Researcher: The target is the type II nicking enzyme V.NmeAIP from Neisseria meningitidis: MTDIFTTSKRSFVMLKIHSKETKPEVLVRKFLFFQGFRYRKNDKRYVGKPDIVLSKYKTVVFIHGCFWYGHSCNKGHIPKSNTDFWLEKITKNCERDIKNETELEKIGFKVIVVWECELKNKAICRERLNRLVREIKDAV

The starting antibody Fv, numbered sequentially along its heavy (HC) and light (LC) chains, is: VH: QVQLVQSGAEVKKPGASVKVSCKAFGYSFTNYQIHWVRQAPGQGLEWVGWINPSSGDTNYAQKFQGRVTMTRDTSISTAYMELSRLRSDDTAVYYCARLNNYFGNLDIWGQGTMVTVSS VL: DIQMTQSPSSVSASVGDRVTIACRASESVIFALNWYQQRPGKAPQLLIYASNRLQSGVPSRFSGSGSGTDFTLTINSLQPEDFATYYCQQYVHGVLTFGGGTKLEIK

Predicted starting complex, target first:
């Protein structure tokens, strides 16, 4: 596995990008920009309005909050109060995302999802972002 | 079509090891955990553990700690489960299954691999 | 450890009957409860997810309900292909747990 973070200089830049106040989608976008990728953001020409579209690689990236999308990491736990309401909301989000992913794949896009839980810890985040670069560059 | 295809049936003697493969087709292999579930003849489903193909991280059911090793080869989209020090009560059909990213369900199952452990 | 208890362990029924299968969790379910169907000699197949949502391709005669510790799977107007074993399942804290199964047999 190639580590794209090499020296203390790169580690310092990564620390500045990764901040508790930075929204997950902004963090990922800044990282990809630093890595030299060109992309469009929030492109509503494509179903699901992907957070990142990398035309050169025929790839879209969605950044999902684990709660709102019922992620299996268990951070999407259904609150005990008003359970029917939250389950319905989360289920609709998931079903819409599955449909959008399928439609994007049908028109030749590679679809990558980055989960919020993968970006919380510096070590986990570094590993996820390294993997993201590989996923973007890999042929489908 | 999305599918998981497993290696063929195995016959082993007690004390040996078995390694079952599970090849993924039609989806991005590294985006989903692979779970292993076994079923002894006439019995229910028993969870063995999972592997995250991206990171290589694993989690094993306590019963199998120390005897099971799960690995993967992302270049050929294949997961493996190796069970060592086999006993006759390890005789079962072993399934691989994909964990959906939503709601913690196993949405795609392999066809199963019969492992028979006998003297 | 979370335990999932299914009842009954087996049930005999006729084509056209309505059958209800129960699943009880040892602790309140704080995520999703899922159901699987396993026909003889086949791999299990996902039937219901998130307690009450039908997987694609599953006939509308199947339904799920429940919350907290008590969940049910209902089959209305039983068909010959529904004679199978049914499992409930939960995935929480990195551990996947199945119920013991309910075998549905032709009377």
């Amino acid at each position: 596995m190639t580590d794209i973070f090499t020296t203390s200089k790169r580690s310092f830049v990564m620390l500045k990008i990764h901040s508790k106040e930075t929204k997950p989608e902004v963090l990922v976008r800044k990282f990809l920009f630093f890595q030299g990728f060109r992309y469009r953001k929030n492109d509503k020409r494509y179903v699901g309005k992907p957070d990142i579209v990398l035309s050169k690689y025929k790839t879209v990236v969605f950044i999902h909050g684990c709660f709102w999308y019922g992620h299996s990491c268990n951070k999407g736990h259904i609150p005990k109060s008003n359970t029917d309401f939250w389950l319905e909301k989360i289920t609709k989000n998931c079903e819409r995302d599955i449909k959008n992913e399928t439609e994007l794949e049908k028109i030749g896009f590679k679809v990558i999802v980055v989960w919020e839980c993968e970006l919380k810890n510096k070590a986990i985040c570094r590993e996820r972002l390294n993997r993201l670069v590989r996923e973007i560059k890999d042929a489908v | 079509q999305v599918q998981l295809v497993q290696s063929g049936a195995e016959v082993k003697k007690p004390g040996a090891s078995v390694k079952v493969s599970c090849k993924a087709f039609g989806y991005s292999f590294t985006n989903y955990q692979i779970h292993w579930v076994r079923q002894a003849p006439g019995q229910g489903l028993e969870w063995v553990g999972w592997i995250n193909p991206s990171s290589g991280d694993t989690n094993y059911a306590q019963k199998f700690q120390g005897r099971v090793t799960m690995t993967r080869d992302t270049s050929i989209s294949t997961a493996y489960m190796e069970l060592s020090r086999l006993r006759s009560d390890d005789t079962a059909v072993y399934y691989c299954a994909r964990l959906n990213n939503y709601f913690g369900n196993l949405d795609i199952w392999g066809q199963g691999t019969m492992v028979t452990v006998s003297s | 450890d979370i335990q999932m208890t299914q009842s009954p362990s087996s049930v005999s029924a006729s084509v056209g009957d309505r059958v209800t299968i129960a699943c009880r969790a040892s602790e309140s379910v704080i995520f999703a409860l899922n159901w699987y169907q396993q026909r003889p000699g086949k791999a299990p197949q996902l039937l219901i997810y998130a307690s009450n949502r039908l997987q694609s391709g599953v006939p509308s005669r199947f339904s799920g309900s429940g919350s907290g510790t008590d969940f049910t799977l209902t089959i209305n107007s039983l068909q010959p292909e529904d004679f199978a074993t049914y499992y409930c399942q939960q995935y929480v804290h990195g551990v996947l747990t199945f119920g013991g199964g309910t075998k549905l047999e032709i009377k």

Modeller: All structures and binding outcomes here are computational estimates, and none has been measured.

Researcher: What does LC Ile30 to Ser do, in CDR-L1?

Modeller: It comes out behind the starting design in the prediction. Neither is placed reliably on the target, so contacts cannot explain why.

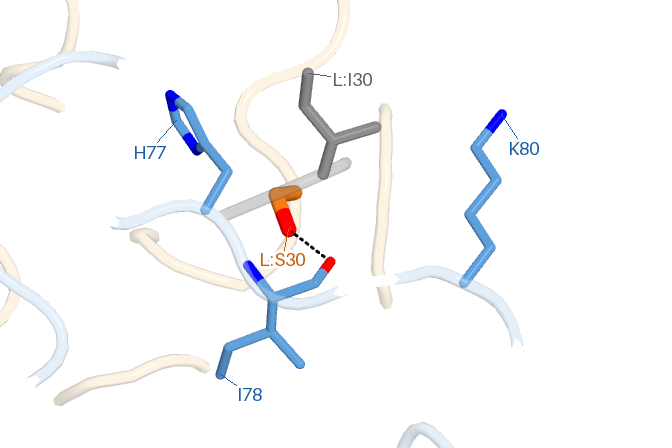
LC Ile30 to Ser, with the old side chain gray, the new one orange, and target His77, Ile78 and Lys80 blue. Each close-up shows one of several predicted models, with close polar atoms joined by dashes; the text goes by what most predictions agree on, which may be fewer bonds.

Researcher: And HC Gly104 to Gln, in CDR-H3?

Modeller: That mutant is predicted to bind far more tightly and becomes the working design. A credible pose emerges, although the glutamine only grazes target Gly70 and Ser72. Replacing a flexible glycine may steady the loop.

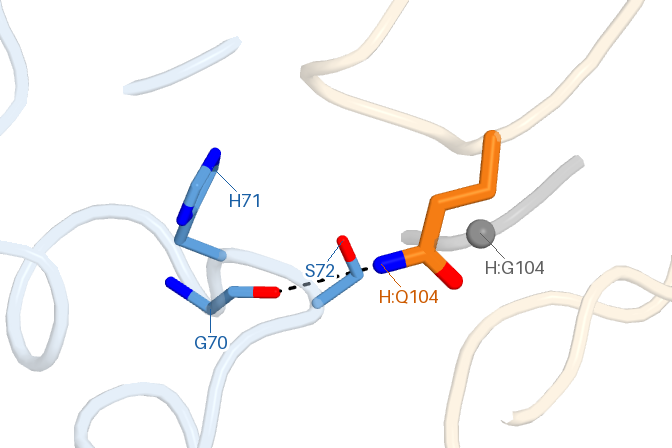
HC Gly104 to Gln, with target Gly70, His71 and Ser72.

Researcher: What about HC Ser28 to Glu and Asn31 to Met, with LC Ile30 to Trp and Tyr49 to His?

Modeller: They are computed to be strongly unfavorable, and the pose becomes uncertain. Previously, HC Ser28 hydrogen-bonds to target Glu105, HC Asn31 to the backbone of target Val111 and Val113, and LC Tyr49 to target Glu95. Disrupting these bonds may contribute.

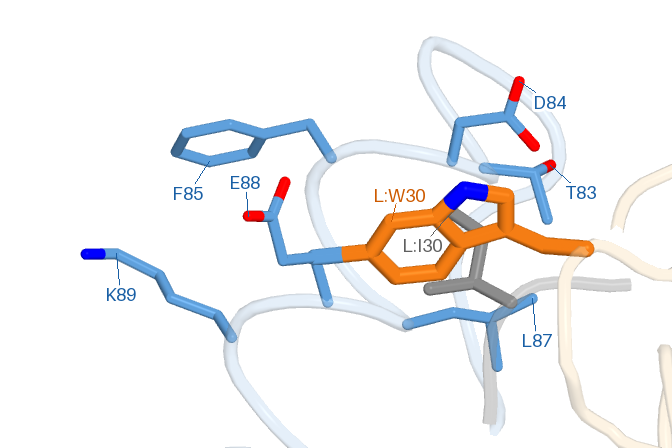
LC Ile30 to Trp, with the old binder overlaid on the new pose near target Phe85, Leu87 and Glu88.

Researcher: HC Ser28 to Thr and Tyr102 to Lys, plus LC Phe31 to Gly?

Modeller: Predicted binding is weaker. Threonine preserves serine's bonds, and lysine forms a salt bridge with target Glu101 but lacks tyrosine's packing against target His64 and Trp115. Glycine gives up packing against target Leu87 and Ile90. Either missing ring could matter.

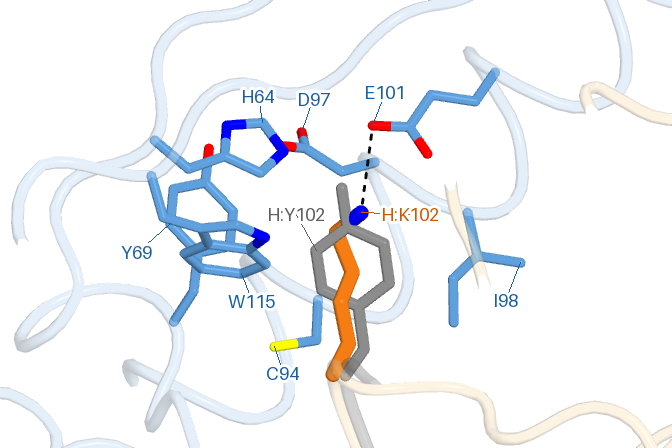
HC Tyr102 to Lys, with target His64, Glu101 and Trp115.

Researcher: HC Ser28 to Thr and Leu99 to Phe, with LC Ala32 to Phe and Asn52 to Ser?

Modeller: This mutant comes out ahead in the prediction, and all four substitutions carry forward. Threonine, with its extra methyl, adds contact with target Lys110 while still bonding to Glu105. LC Phe32 brushes target Ile90, and the other two make no lasting contact. No substitution can be credited individually.

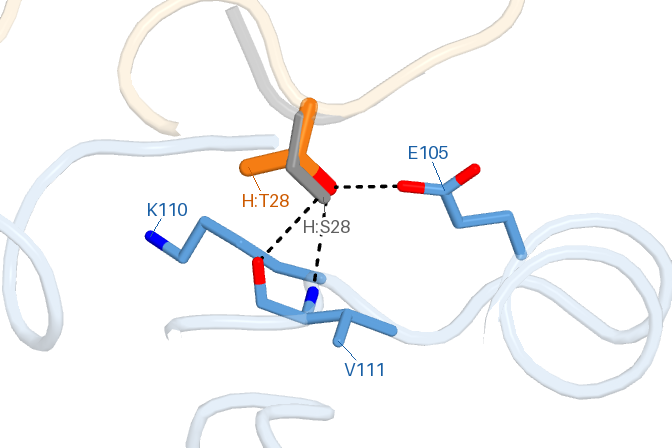
HC Ser28 to Thr, with target Glu105, Lys110 and Val111.

Researcher: How does HC Asn31 to Leu fare, in CDR-H1?

Modeller: It is computed to be unfavorable. Leucine rests against target Val111 and Val113 but cannot make asparagine's hydrogen bond to the Val113 backbone. This target strand seems to prefer a polar partner.

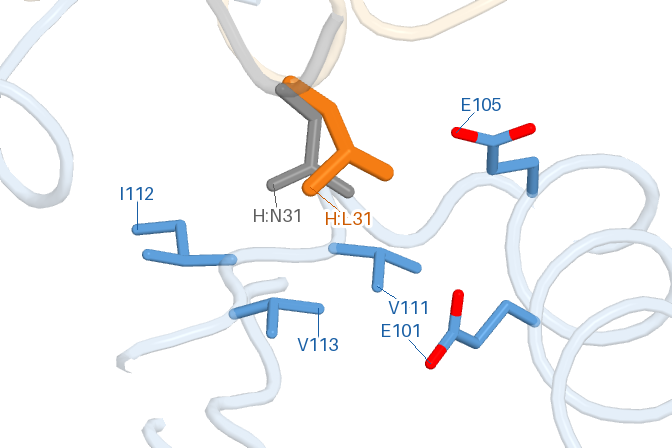
HC Asn31 to Leu, with target Val111, Ile112 and Val113.

Researcher: LC Ile30 to Phe?

Modeller: The mutant is predicted to bind more weakly. Isoleucine skims target Ile78, whereas the larger ring finds no stable partner. A hydrogen bond that HC Gln104 makes to the target Gly70 backbone in the working design also disappears.

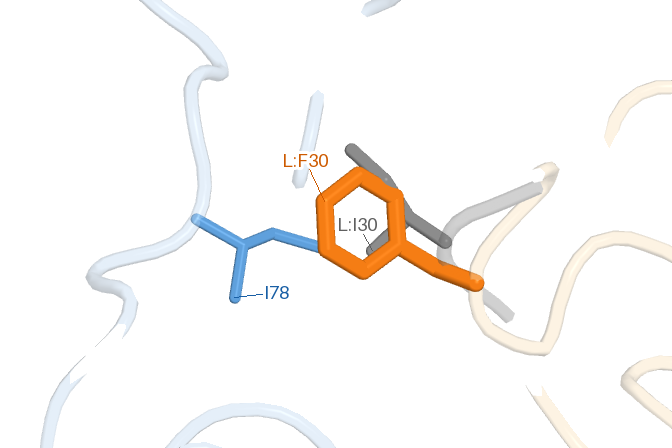
LC Ile30 to Phe, with target Ile78.

Researcher: HC Asn100 to Met and Tyr102 to Ile, alongside LC Tyr49 to Lys?

Modeller: They come out far behind in the prediction, with no dependable pose. HC Tyr102 normally nestles among target Tyr69, Cys94, Ile98 and Trp115 and hydrogen-bonds to target His64 and Glu101. Isoleucine's side chain cannot make those bonds, though the other substitutions may share responsibility.

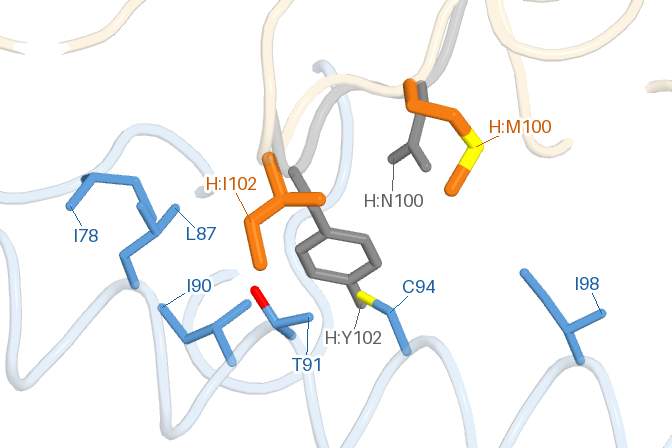
HC Tyr102 to Ile and Asn100 to Met, with the old binder overlaid on the new pose near target Ile90, Cys94 and Ile98.

Researcher: What happens with HC Phe103 to Leu?

Modeller: Modelled binding weakens. The ring lies along a target helix, touching Thr91, Cys94, Glu95 and Ile98. The smaller leucine reaches only Cys94 and Ile98, which may explain the cost.

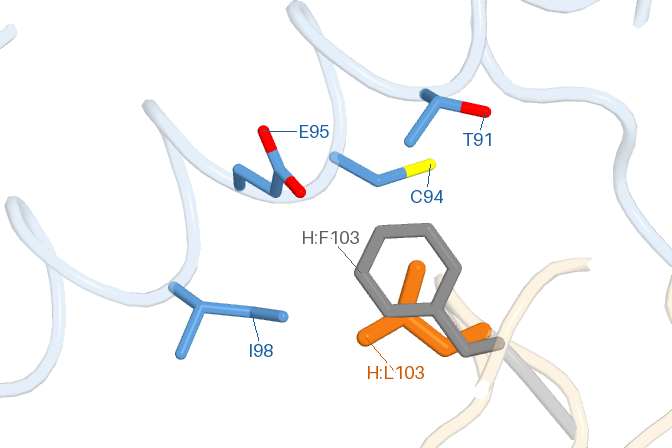
HC Phe103 to Leu, with target Thr91, Cys94, Glu95 and Ile98.

Researcher: HC Asn100 to Glu and Tyr102 to Lys, with LC Val29 to Ile and Phe31 to Gly?

Modeller: The prediction is essentially unchanged, so the working design stays. Lysine retains polar links to target His64 and Glu101, and glutamate packs more fully than asparagine against target Ile98, perhaps offsetting the lost rings. LC residue 29 has no steady contact either way.

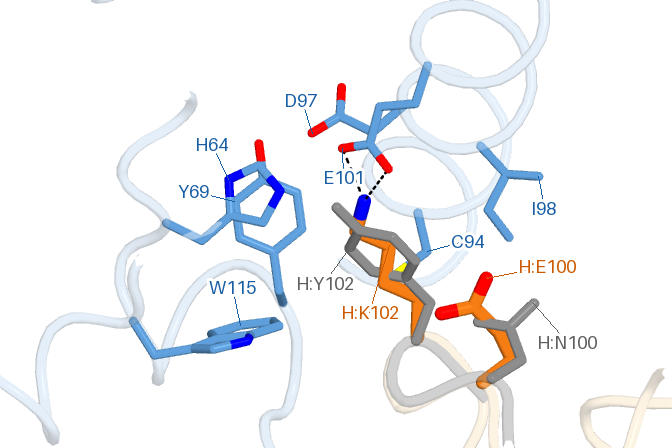
HC Tyr102 to Lys and Asn100 to Glu, with target His64, Ile98 and Glu101.

Researcher: HC Tyr27 to His and Phe103 to Asn, plus LC Tyr49 to Arg?

Modeller: Much weaker binding is predicted, and the antibody's placement becomes unreliable. HC Tyr27 only brushes target Glu105, so losing the helix packing of HC Phe103 or the bond from LC Tyr49 to target Glu95 seems a likelier cause.

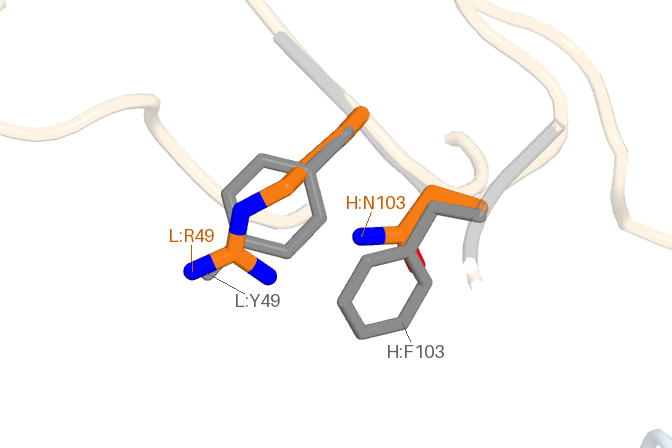
HC Phe103 to Asn and LC Tyr49 to Arg, with the old binder overlaid on the new pose and no target residue near enough to draw.

Researcher: And LC Arg53 to Lys, in CDR-L2?

Modeller: It comes out about level in the prediction and is not kept. Arginine packs against target Thr91 and forms a salt bridge with Glu95, while lysine just grazes both. New contacts from HC Gln104 and LC Phe32 to target Lys75 may compensate.

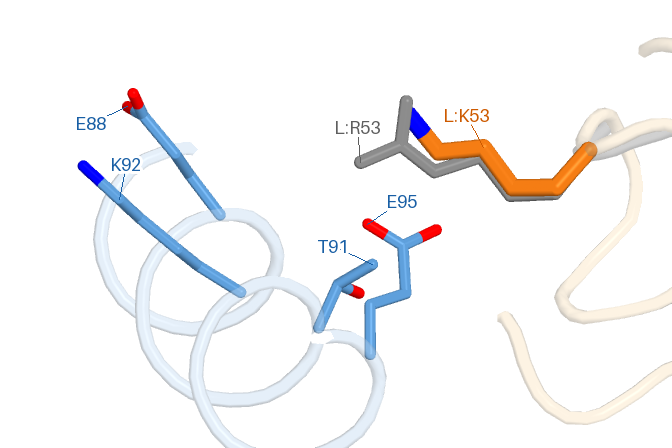
LC Arg53 to Lys, with target Thr91 and Glu95.

Researcher: Suppose HC Phe103 to Leu is combined with LC Val29 to Ile and Phe31 to Gly?

Modeller: The combination is computed to be favorable, and all three join the working design. Leucine now reaches target Thr91 as well as Cys94 and Ile98. Glycine only skims target Ile78, where the ring used to pack, and LC Ile29 makes no steady contact, but LC Ile30 gains target Lys80. Since leucine alone falls behind, its effect apparently depends on the LC substitutions.

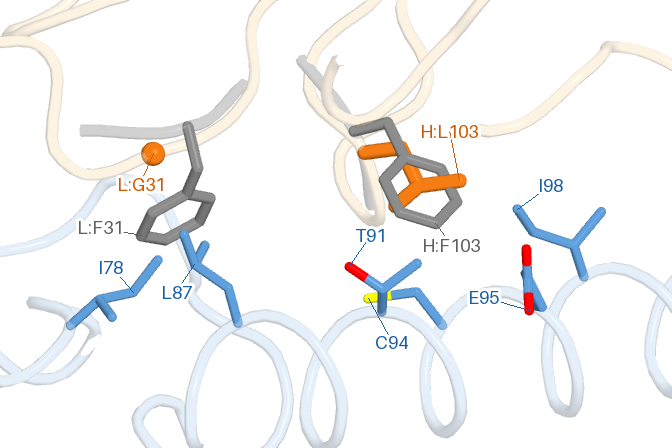
HC Phe103 to Leu and LC Phe31 to Gly, with target Ile78, Thr91, Cys94 and Ile98.

Researcher: HC Asn101 to Lys and Tyr102 to Lys, with LC Phe32 to Leu?

Modeller: This mutant falls far behind in the prediction and has no trustworthy pose. HC Asn101 and LC Phe32 touch the target only lightly beforehand. Losing the tyrosine's network while introducing adjacent positive charges may be the problem.

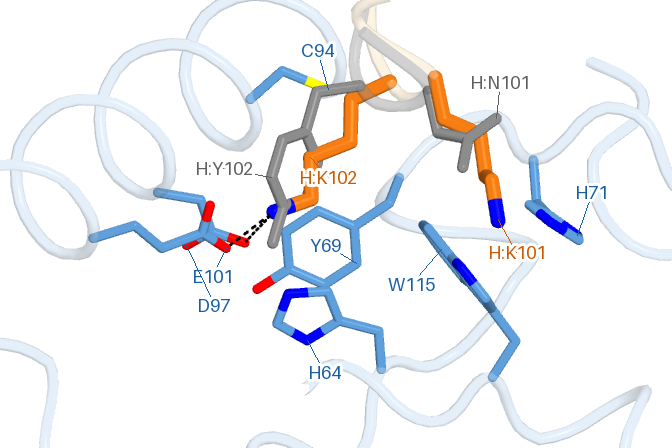
HC Tyr102 to Lys and Asn101 to Lys, with target His64, His71 and Glu101.

Researcher: What about HC Tyr102 to Phe alone?

Modeller: It is predicted to bind far more weakly. The ring keeps much of its packing, but the hydrogen bonds to target His64 and Glu101 vanish. Only the hydroxyl is removed, which suggests those bonds are central.

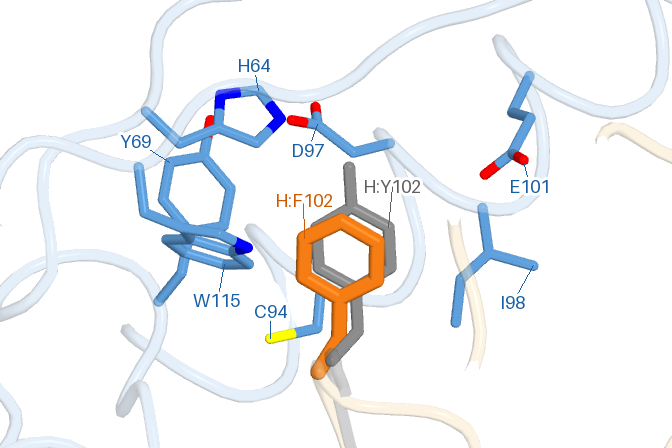
HC Tyr102 to Phe, with target His64, Glu101 and Trp115.

Researcher: HC Tyr102 to Trp and Gln104 to His, plus LC Tyr49 to His?

Modeller: These are computed to be highly unfavorable. Tryptophan bonds to neither target His64 nor Glu101, and LC His49 loses the bond to target Glu95. HC His104 bonds to the backbone of target Gly70 and Ser72, apparently without making up the difference.

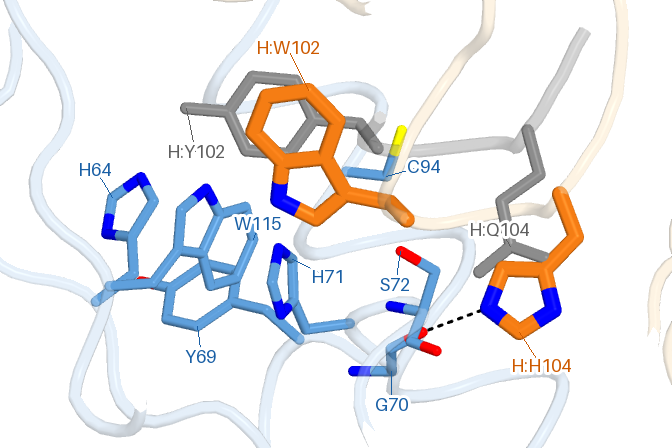
HC Tyr102 to Trp and Gln104 to His, with target His64, Gly70 and Ser72.

Researcher: HC Tyr102 to Lys and Gln104 to Gly, with LC Val92 to Glu?

Modeller: The prediction puts this mutant far behind. Lysine pairs with target Asp97, leaving His64 and Glu101, and glycine loses the bond to target Gly70. Both losses plausibly count, while LC residue 92 has no steady contact before or after.

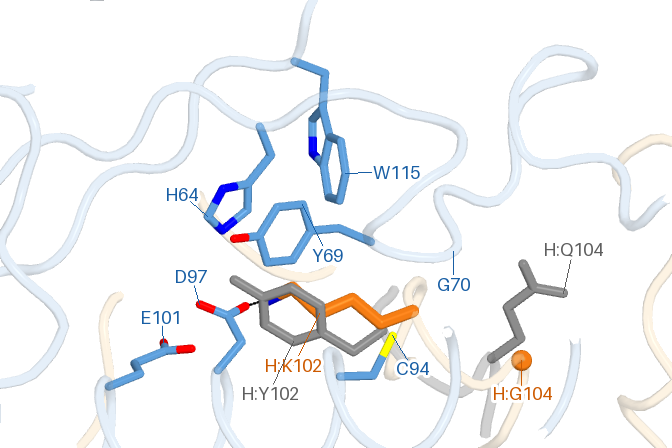
HC Tyr102 to Lys and Gln104 to Gly, with target Gly70, Asp97 and Glu101.

Researcher: And HC Gln104 to Asp?

Modeller: Weaker binding is predicted. The shorter aspartate exchanges the target Gly70 backbone bond for a salt bridge with target Lys75, and HC Leu103 loses contact with target Ile98. The new charge pair seems not to repay those losses.

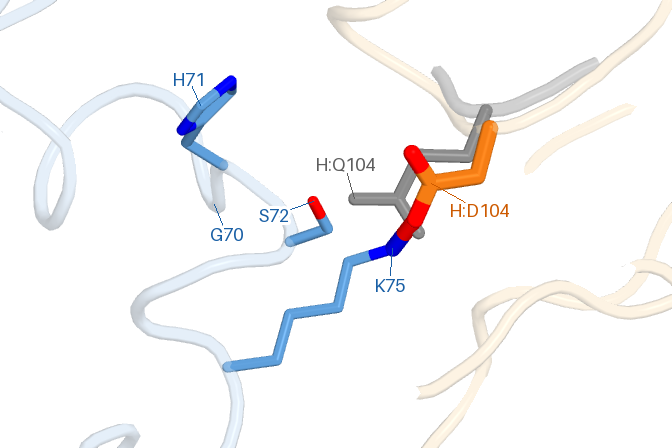
HC Gln104 to Asp, with target Gly70 and Lys75.

Researcher: Which design is best overall?

Modeller: The one carrying HC Ser28 to Thr, Leu99 to Phe, Phe103 to Leu and Gly104 to Gln, with LC Val29 to Ile, Phe31 to Gly, Ala32 to Phe and Asn52 to Ser. It has a confidently modelled interface and is predicted to bind far more tightly than the start: VH: QVQLVQSGAEVKKPGASVKVSCKAFGYTFTNYQIHWVRQAPGQGLEWVGWINPSSGDTNYAQKFQGRVTMTRDTSISTAYMELSRLRSDDTAVYYCARFNNYLQNLDIWGQGTMVTVSS VL: DIQMTQSPSSVSASVGDRVTIACRASESIIGFLNWYQQRPGKAPQLLIYASSRLQSGVPSRFSGSGSGTDFTLTINSLQPEDFATYYCQQYVHGVLTFGGGTKLEIK

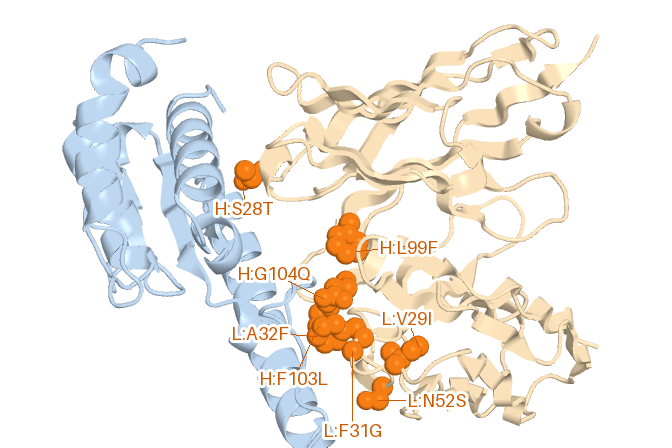
The final complex, with the target pale blue, the binder pale orange and the substituted side chains as orange spheres.

Researcher: So what does this target want from a binder?

Modeller: The predictions favor an interface centered on CDR-H3. HC Tyr102 supplies a ring for packing and a hydroxyl for target His64 and Glu101. HC position 103 suits a hydrophobic side chain against target Cys94 and Ile98, with leucine favored only alongside the LC substitutions. HC Gln104 offers a neutral amide to the target Gly70 backbone.

Around that center, the predictions favor small polar side chains at HC 28 and 31, facing target Glu105 and the Val111 to Val113 strand. Framework LC Tyr49 and LC Arg53 engage target Glu95, though the tyrosine is never changed alone and lysine can stand in for the arginine.

They argue against leucine at HC 31, phenylalanine at LC 30, and glycine or aspartate at HC 104. Above all, they disfavor replacements at HC 102 that give up the polar links to target His64 and Glu101.